The target was the SUKH-4 immunity protein of a toxin-antitoxin system from Microbacteriaceae.

Target sequence: MSVNSLELTARTMLFTRPIAGLDDFVEHPDDALVDVVEQPERAAAVWRERRAALPGWSDGALLLGYNARPLIDLTMWDAVWPLWSYLITVVEEYLDNGRGECSFPHQAVDVALFDRGGETFILIGDRQLDVHRDSFIDQLLAAAHDFFEWVAECTDDDPSEELTQIADLQQRRSAE

Starting minibinder: SFRERKRREQEAFKRARELMDELNEEAGVDIDDAEDYLEDVLEGEPEEVQVAVKEVLASRLARR

This is the structural model for those sequences.
């Protein structure tokens, strides 16, 4: 049960160019995405350019995994700002009521975090995993924080409401 | 509240996805031509739903 066996992985990437379809993306992957943590200034330039043309744009891929099992993969791309924001609220609802739910913005992929039989589960689309409650939640909030901190530090946009929500949830967690 | 605004946004996306599904199933509307067709269909929908439909349409065109 070491930290090595309870690892959440998260990467947030933005599309660097319009995607004409899945075949285009699969055949030309090498410059189609930019990771906001690994290349924050390149990602900020893409973000600024695309949002100047379409306010509210955040199209990209959120890659999420737990214990080396994938939960969200490249085929599940969507608007990453609202997706992260909804995942934060899933955690909040779970902590409030024992169950939180959302759907992806652009596609009917459902998300749920819930307890059953003394265990905690994450469901995303057709994938369900049991998770260590505290490990999963704390790491998910930290990953969401990293994304919105990048927005705050590197872009002209204001994610203060999401950052406040994350900080409040992290305080709730630490007080348990 | 912020949580309430997120819920309304999620509901708008859900309504947008439902509208796109209904048009594809019943009318057989070619998704490539749907934008012009949707302008008339969406007249009675709230603005946030109309915006969400445009985003969902763009996303579906990219996934085809």
């Amino acid at each position: 049960m070491s930290v090595n066996s309870l690892e959440l992985t998260a990467r947030t990437m933005l599309f660097t160019r319009p995607i004409a379809g899945l075949d285009d993306f699969v055949e030309h992957p090498d410059d189609a995405l930019v990771d906001v943590v690994e290349q924050p200034e390149r990602a900020a330039a893409v973000w600024r350019e695309r949002r100047a043309a379409l306010p509210g744009w955040s199209d990209g891929a959120l890659l999420l995994g737990y214990n080396a099992r994938p939960l969200i993969d490249l085929t599940m791309w969507d608007a990453v700002w609202p997706l992260w924001s909804y995942l934060i609220t899933v955690v909040e609802e779970y902590l409030d009521n024992g169950r939180g739910e959302c759907s992806f913005p652009h596609q009917a992929v459902d998300v749920a975090l819930f307890d059953r039989g003394g265990e905690t589960f994450i469901l995303i689309g057709d994938r369900q995993l049991d998770v260590h409650r505290d490990s999963f939640i704390d790491q998910l909030l930290a990953a969401a924080h990293d994304f919105f901190e990048w927005v705050a530090e590197c872009t002209d946009d204001d994610p203060s409401e999401e950052l406040t929500q994350i900080a409040d949830l992290q305080q709730r967690r630490s007080a348990e | 509240s912020f949580r309430e605004r997120k819920r309304r946004e999620q509901e708008a996306f859900k309504r947008a996805r439902e509208l796109m599904d209904e048009l594809n199933e019943e009318a057989g509307v070619d998704i490539d031509d749907a934008e012009d067709y949707l302008e008339d269909v969406l007249e009675g929908e709230p603005e946030e739903v109309q915006v969400a439909v445009k985003e969902v349409l763009a996303s579906r065109l990219a996934r085809r």

Every binding outcome here was computed from a predicted structure, and nothing was measured.

The first step, F13E, weakened predicted binding. In the binder's first helix, Phe13 had rested against the target's Pro105 and His106. Glutamate kept Pro105 but left His106 and hydrogen-bonded to target Tyr86, while binder Arg3 lost two salt bridges. The proline and histidine rings probably suited an aromatic neighbour better than a charged one. The starting sequence remained the working design.

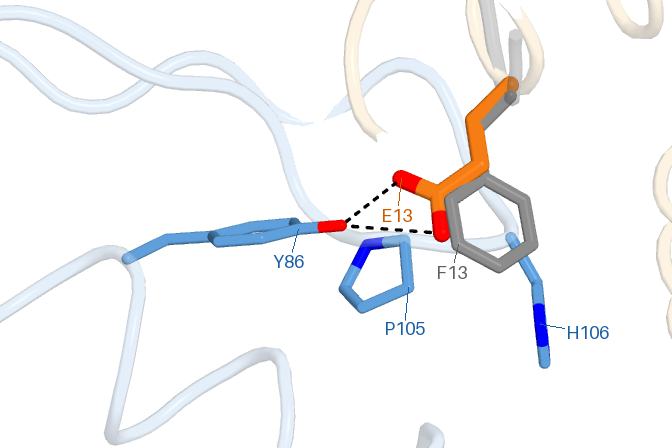
F13E, with the old side chain in gray, the new one in orange, and target Tyr86, Pro105 and His106 in blue. The close-ups each come from a single predicted structure, whose polar contacts are dashed; a bond that most other predictions lack is treated as absent in the text.

Introducing R3K+L57F improved predicted binding, and the pair entered the working design. Binder Arg3 had formed salt bridges with target Glu92, Glu93 and Asp96, whereas lysine engaged only Glu92. Position 57, in the binder's third helix, had no lasting target contact as leucine or phenylalanine. These contacts did not explain the gain, and neither edit could be credited alone.

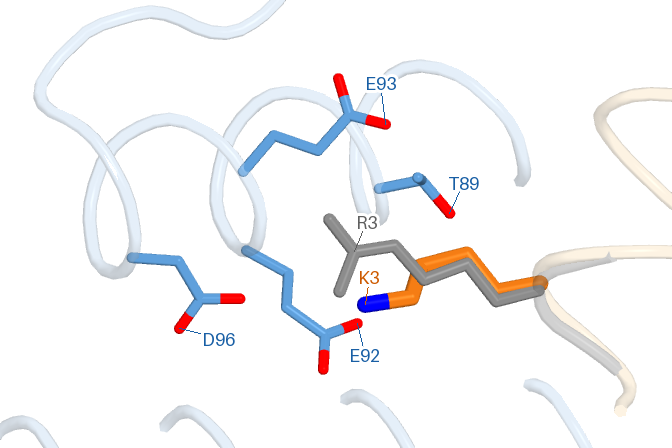
R3K beside target Thr89, Glu92, Glu93 and Asp96.

The R5K+R63I variant was predicted to bind far worse and was dropped. Binder Lys5 only grazed target Glu161, with which arginine had formed a salt bridge. Binder Ile63 still lay against target Trp77, but its hydrocarbon side chain could not replace arginine's hydrogen bond to that residue's backbone. Binder Glu55 also let go of target His106, and the backbone bond from binder Ala62 moved from target Gly21 to Ile19. Either edit, or both, could have been responsible.

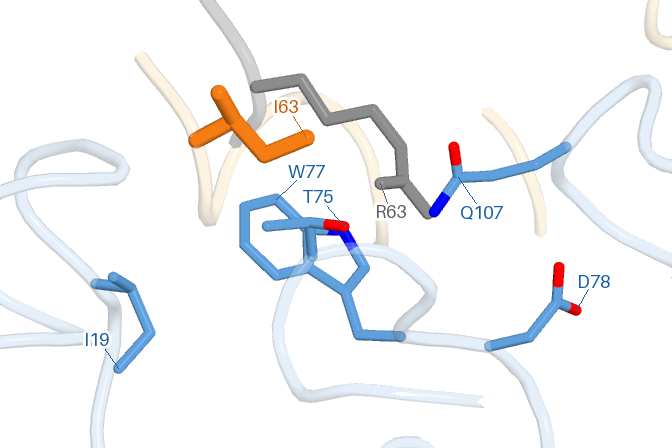
R63I among target Ile19, Thr75, Trp77, Asp78 and Gln107.

With R63E+R64M, the binder was modelled to bind less tightly than the working design, which stayed as it was. Binder Glu63 remained against target Trp77 without the backbone hydrogen bond, and binder Met64 lost the faint touch that Arg64 had made with target Gly21. An acid may have been unwelcome near target Asp78, although the two edits were not separated.

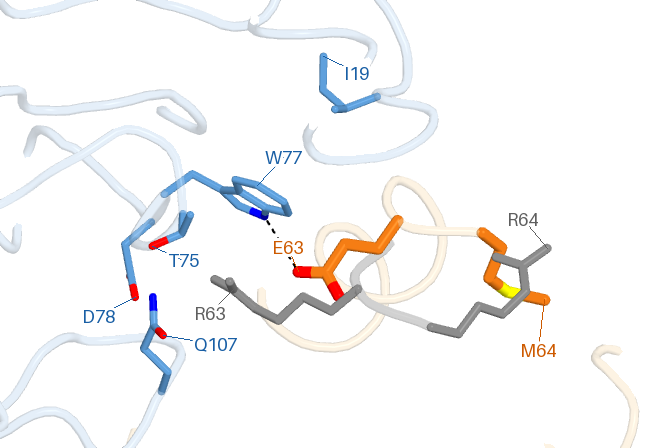
R63E+R64M, with target Ile19, Thr75, Trp77, Asp78 and Gln107.

After E55T, the binder was expected to hold the target more loosely than the working design did. Binder Glu55 had both leaned on and hydrogen-bonded to target His106. Threonine kept a hydrogen bond but settled against target Leu54 and Gly56. Binder Phe13 and Val51 gained contacts, while Ala62 lost its backbone bond to target Gly21. The shorter side chain may have drawn the third helix into a poorer position, and glutamate was retained.

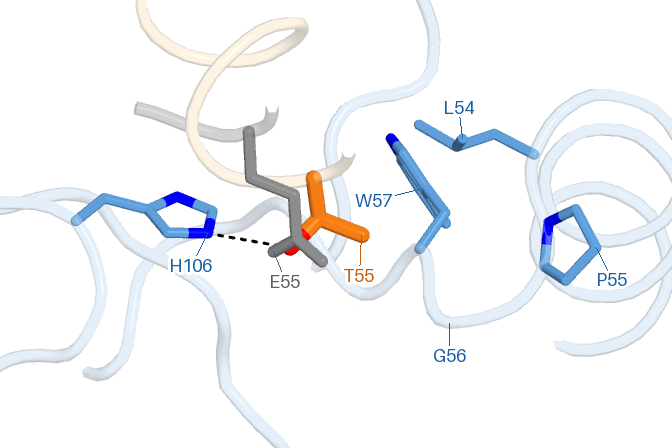
E55T near target Leu54, Pro55, Gly56, Trp57 and His106.

The consequence of N24Q was stronger predicted binding, and the edit was carried forward. Neither asparagine nor glutamine at this first-helix position made steady contact with the target. Elsewhere, binder Arg63 gained a hydrogen bond to the backbone of target Thr75 and came to rest on Gln107. The benefit was presumably indirect, perhaps because glutamine favors a helix more than asparagine does.

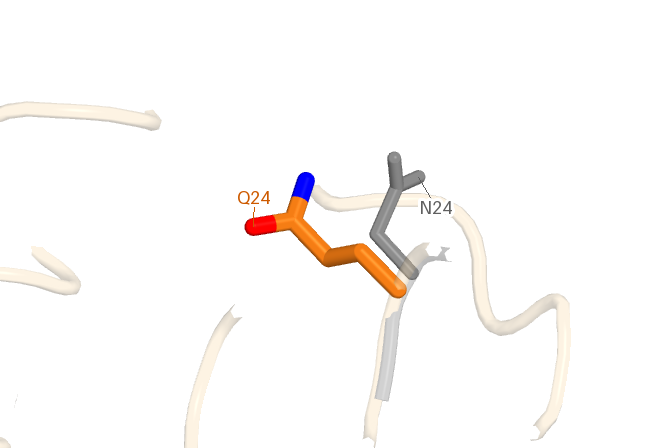
N24Q, with no target residue near enough to be drawn.

Introducing F2R brought a decline in computed binding, so phenylalanine stayed. Binder Phe2 had lain along target Glu161 and Glu162. Arginine touched Glu161 and Gln165 instead and formed a salt bridge with target Glu92. Binder Lys3 gained another with target Asp96, while binder Lys6 lost its packing against target Ser85. Even among these acidic residues, extra charge pairs apparently could not replace the fit of the ring.

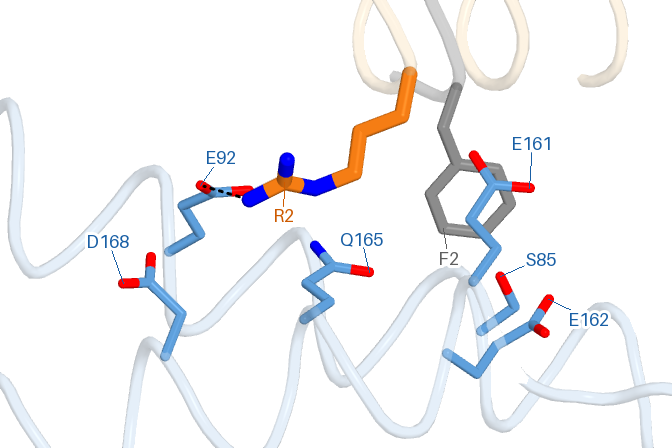
F2R with target Ser85, Glu92, Glu161, Glu162, Gln165 and Asp168.

The E39D+A62S variant was predicted to bind about as well as the working design and was not adopted. Position 39, in the binder's second helix, stayed out of the interface. Binder Ser62 kept the backbone bond to target Gly21 and added a hydrogen bond to target Trp77, and binder Lys6 picked up target Tyr86. The new hydrogen bond may only have repaid the cost of taking a hydroxyl out of water.

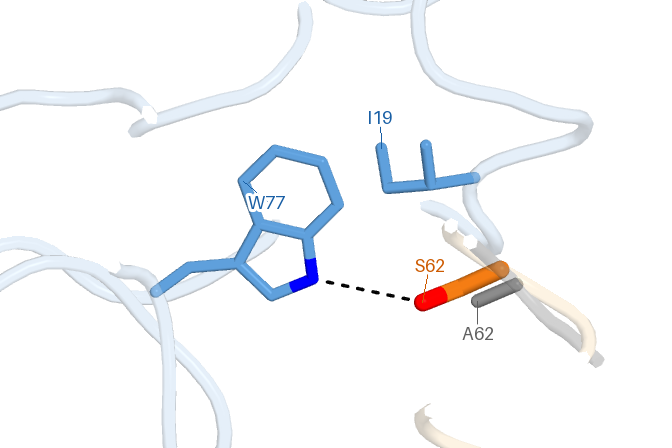
A62S next to target Ile19 and Trp77.

Carrying F2N+R17Y, the binder was modelled to bind far less tightly than the working design, and both edits were discarded. Binder Asn2 kept target Glu161 but lost Glu162. Binder Tyr17 preserved arginine's contacts along the target loop from Phe104 to Ala108 and added a hydrogen bond to the Gln107 backbone. However, binder Ala62 and Arg63 lost their bonds to the backbones of target Gly21 and Thr75. The local contacts did little to explain so large a drop, so these more distant losses may have contributed.

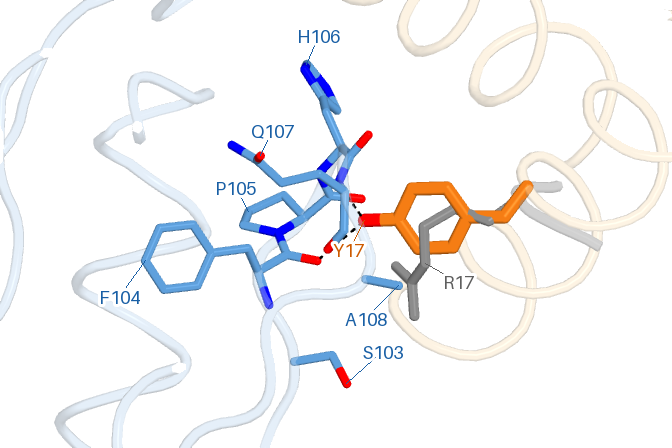
R17Y along target residues Ser103 to Ala108.

After R64N, the predicted hold on the target was about as tight as before. Both arginine and asparagine at the binder's C-terminus merely brushed target Gly21, which suggested that this side chain contributed little. The working design kept Arg64.

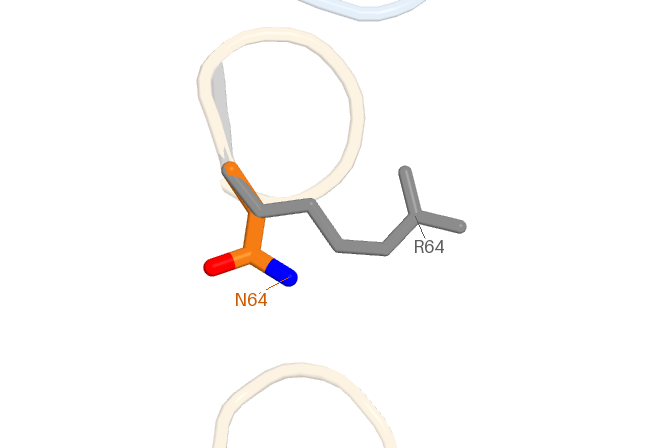
R64N, with no target residue within drawing distance.

The R63Y step preserved predicted binding. Binder Arg63 had hydrogen-bonded to the backbones of target Thr75 and Trp77. Tyrosine instead nestled against target Phe15, Ile19, Asp59 and Trp77 and hydrogen-bonded to target Trp57. Binder Lys3 and Lys6 gained contacts, while Glu55 lost target His106 and Ala62 lost its bond to target Gly21. The ring and its hydroxyl seemed to support a different arrangement of similar worth, and arginine stayed in the working design.

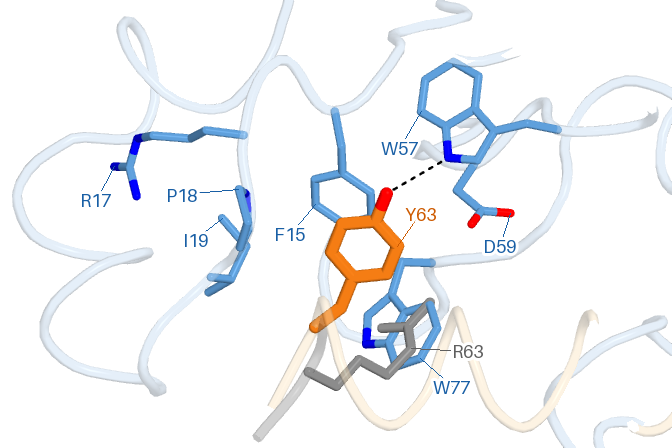
R63Y, with the old binder overlaid on the new pose, near target Phe15, Ile19, Trp57, Asp59 and Trp77.

Introducing R5D+R17F led to a decline in predicted binding, and the pair was set aside. Binder Asp5 lost the salt bridge to target Glu161, whose charge it now shared. Binder Phe17 still covered target His106, Gln107 and Ala108, but had no side-chain donor for the backbones of Phe104 and Pro105. Binder Glu9, Phe13 and Glu55 lost some packing, though Lys6, Ser59 and Arg63 gained contacts. Losing the polar bonds of either arginine could have accounted for the result.

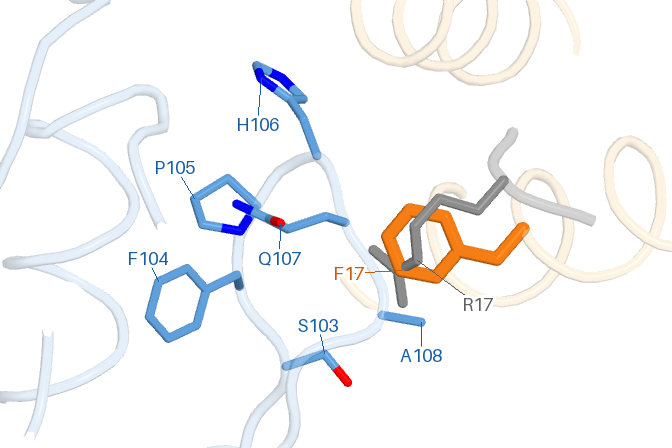
R17F beside target residues Ser103 to Ala108.

The K3E variant was expected to bind about as well as the working design, and lysine was kept. Reversing the charge replaced the salt bridge to target Glu92 with a close approach of like charges, but binder Glu3 found hydrogen bonds to target Thr89 and Gln165. These may have offset the repulsion, or the salt bridge may never have mattered much.

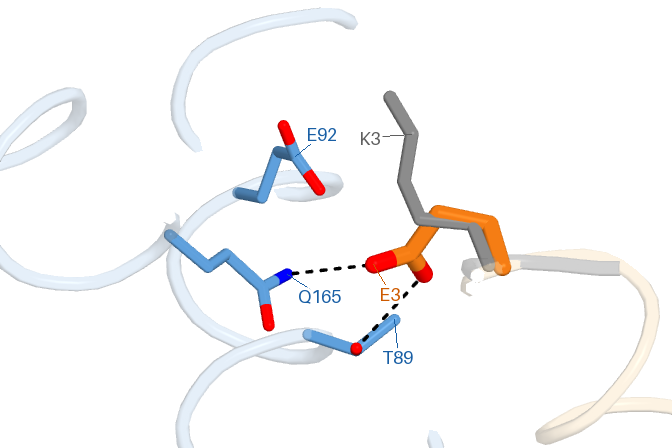
K3E with target Thr89, Glu92 and Gln165.

With F2K+R63L, the binder was computed to bind less tightly than the working design, and neither edit was kept. Binder Lys2 touched target Glu161 but not Glu162. Binder Leu63 reached target Phe15, Ile19 and Trp77, much as tyrosine had, but made no hydrogen bond. Among other shifts, binder Gln10 gained target Cys102 and Ser103, while binder Ala62 lost its bond to target Gly21. The missing ring at position 2 and the missing donor at position 63 were both plausible causes.

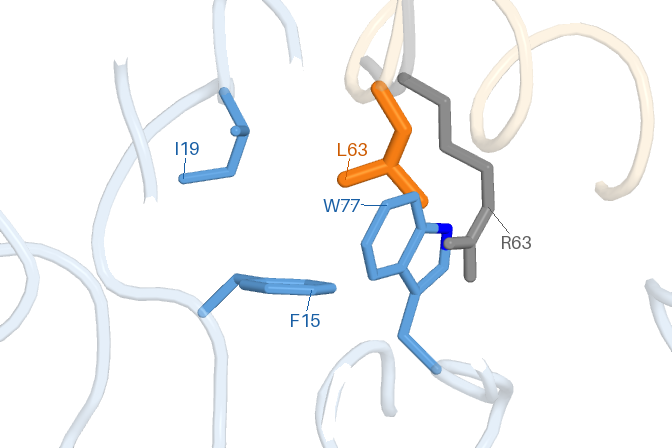
R63L, with the old binder overlaid on the new pose, beside target Phe15, Ile19 and Trp77.

After S59P, the binder was predicted to hold the target far more loosely than the working design did, so serine stayed. Binder Ser59 had sat against target His106, whereas proline met target Leu54. Binder Val56 and Phe57 moved onto His106, and binder Arg17 lost its hydrogen bonds to the backbones of target Phe104 and Pro105. Proline lacks the amide hydrogen that a helix relies on, so it probably distorted the third helix and changed how the binder docked.

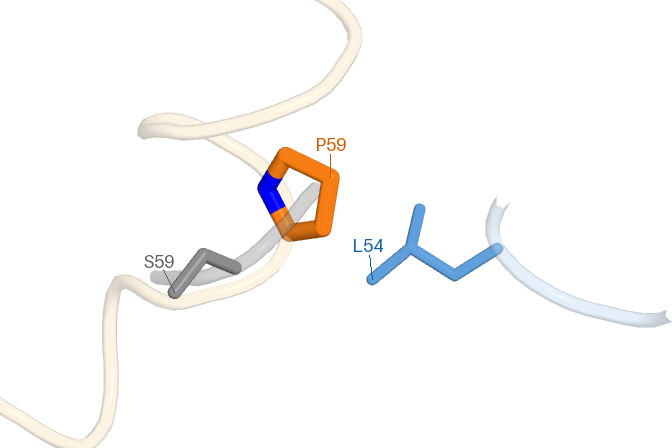
S59P, with the old binder overlaid on the new pose, next to target Leu54.

The consequence of F2L+R5I was weaker predicted binding, and the working design was left unchanged. At the start of the binder's first helix, Leu2 stayed against target Glu161 but traded Glu162 for Gln165. Binder Ile5 made no lasting target contact, where arginine had formed a salt bridge with Glu161. Aliphatic side chains may have matched this acidic patch less well than a flat ring and a positive charge did, though the effects of the two edits could not be told apart.

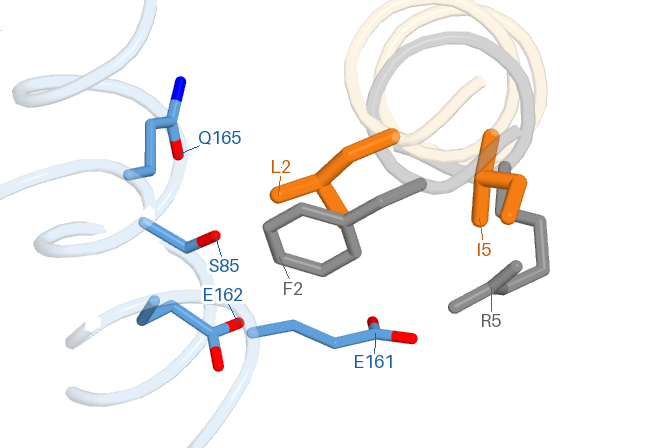
F2L+R5I beside target Ser85, Glu161, Glu162 and Gln165.

The best design overall carried R3K+N24Q+L57F. It was predicted to bind far better than the starting design, and its interface was modelled with confidence.

Final sequence: SFKERKRREQEAFKRARELMDELQEEAGVDIDDAEDYLEDVLEGEPEEVQVAVKEVFASRLARR

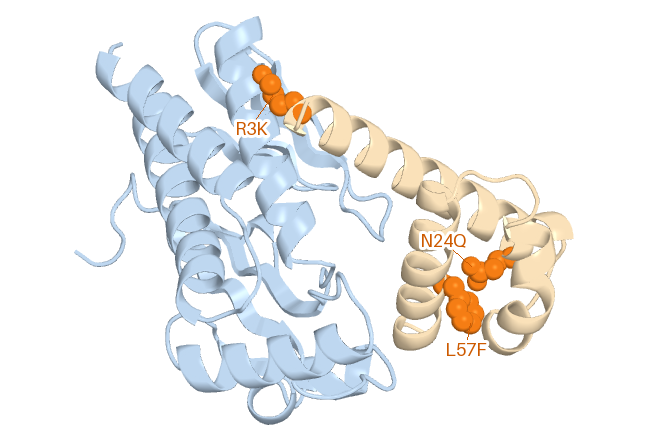
The whole final complex, with the target in pale blue, the binder in pale orange and the R3K+N24Q+L57F side chains as orange spheres.

The predictions favored a binder that surrounded the target's loop at Pro105 and His106, using an aromatic Phe13, an Arg17 that donated hydrogen bonds to the loop's backbone, and Glu55 and Ser59 against the histidine. Along the target's helices, they favored binder Phe2 on Glu161 and Glu162 and a positive Arg5 paired with Glu161, although Arg5 and Arg17 were only ever changed alongside another edit. Binder Lys6, Glu9 and Gln10 supplied contacts around target Ser85, Tyr86 and Thr89 but were never varied. Near target Trp77, binder position 63 did best with a large side chain able to donate a hydrogen bond, either arginine or tyrosine. Binder positions 3 and 64 tolerated change, and Gln24 helped from outside the interface. In the binder, the predictions argued against proline at 59, an acid at 13, threonine at 55 and loss of the ring at 2, and, less certainly because the edits were paired, against aliphatic or acidic residues at 63.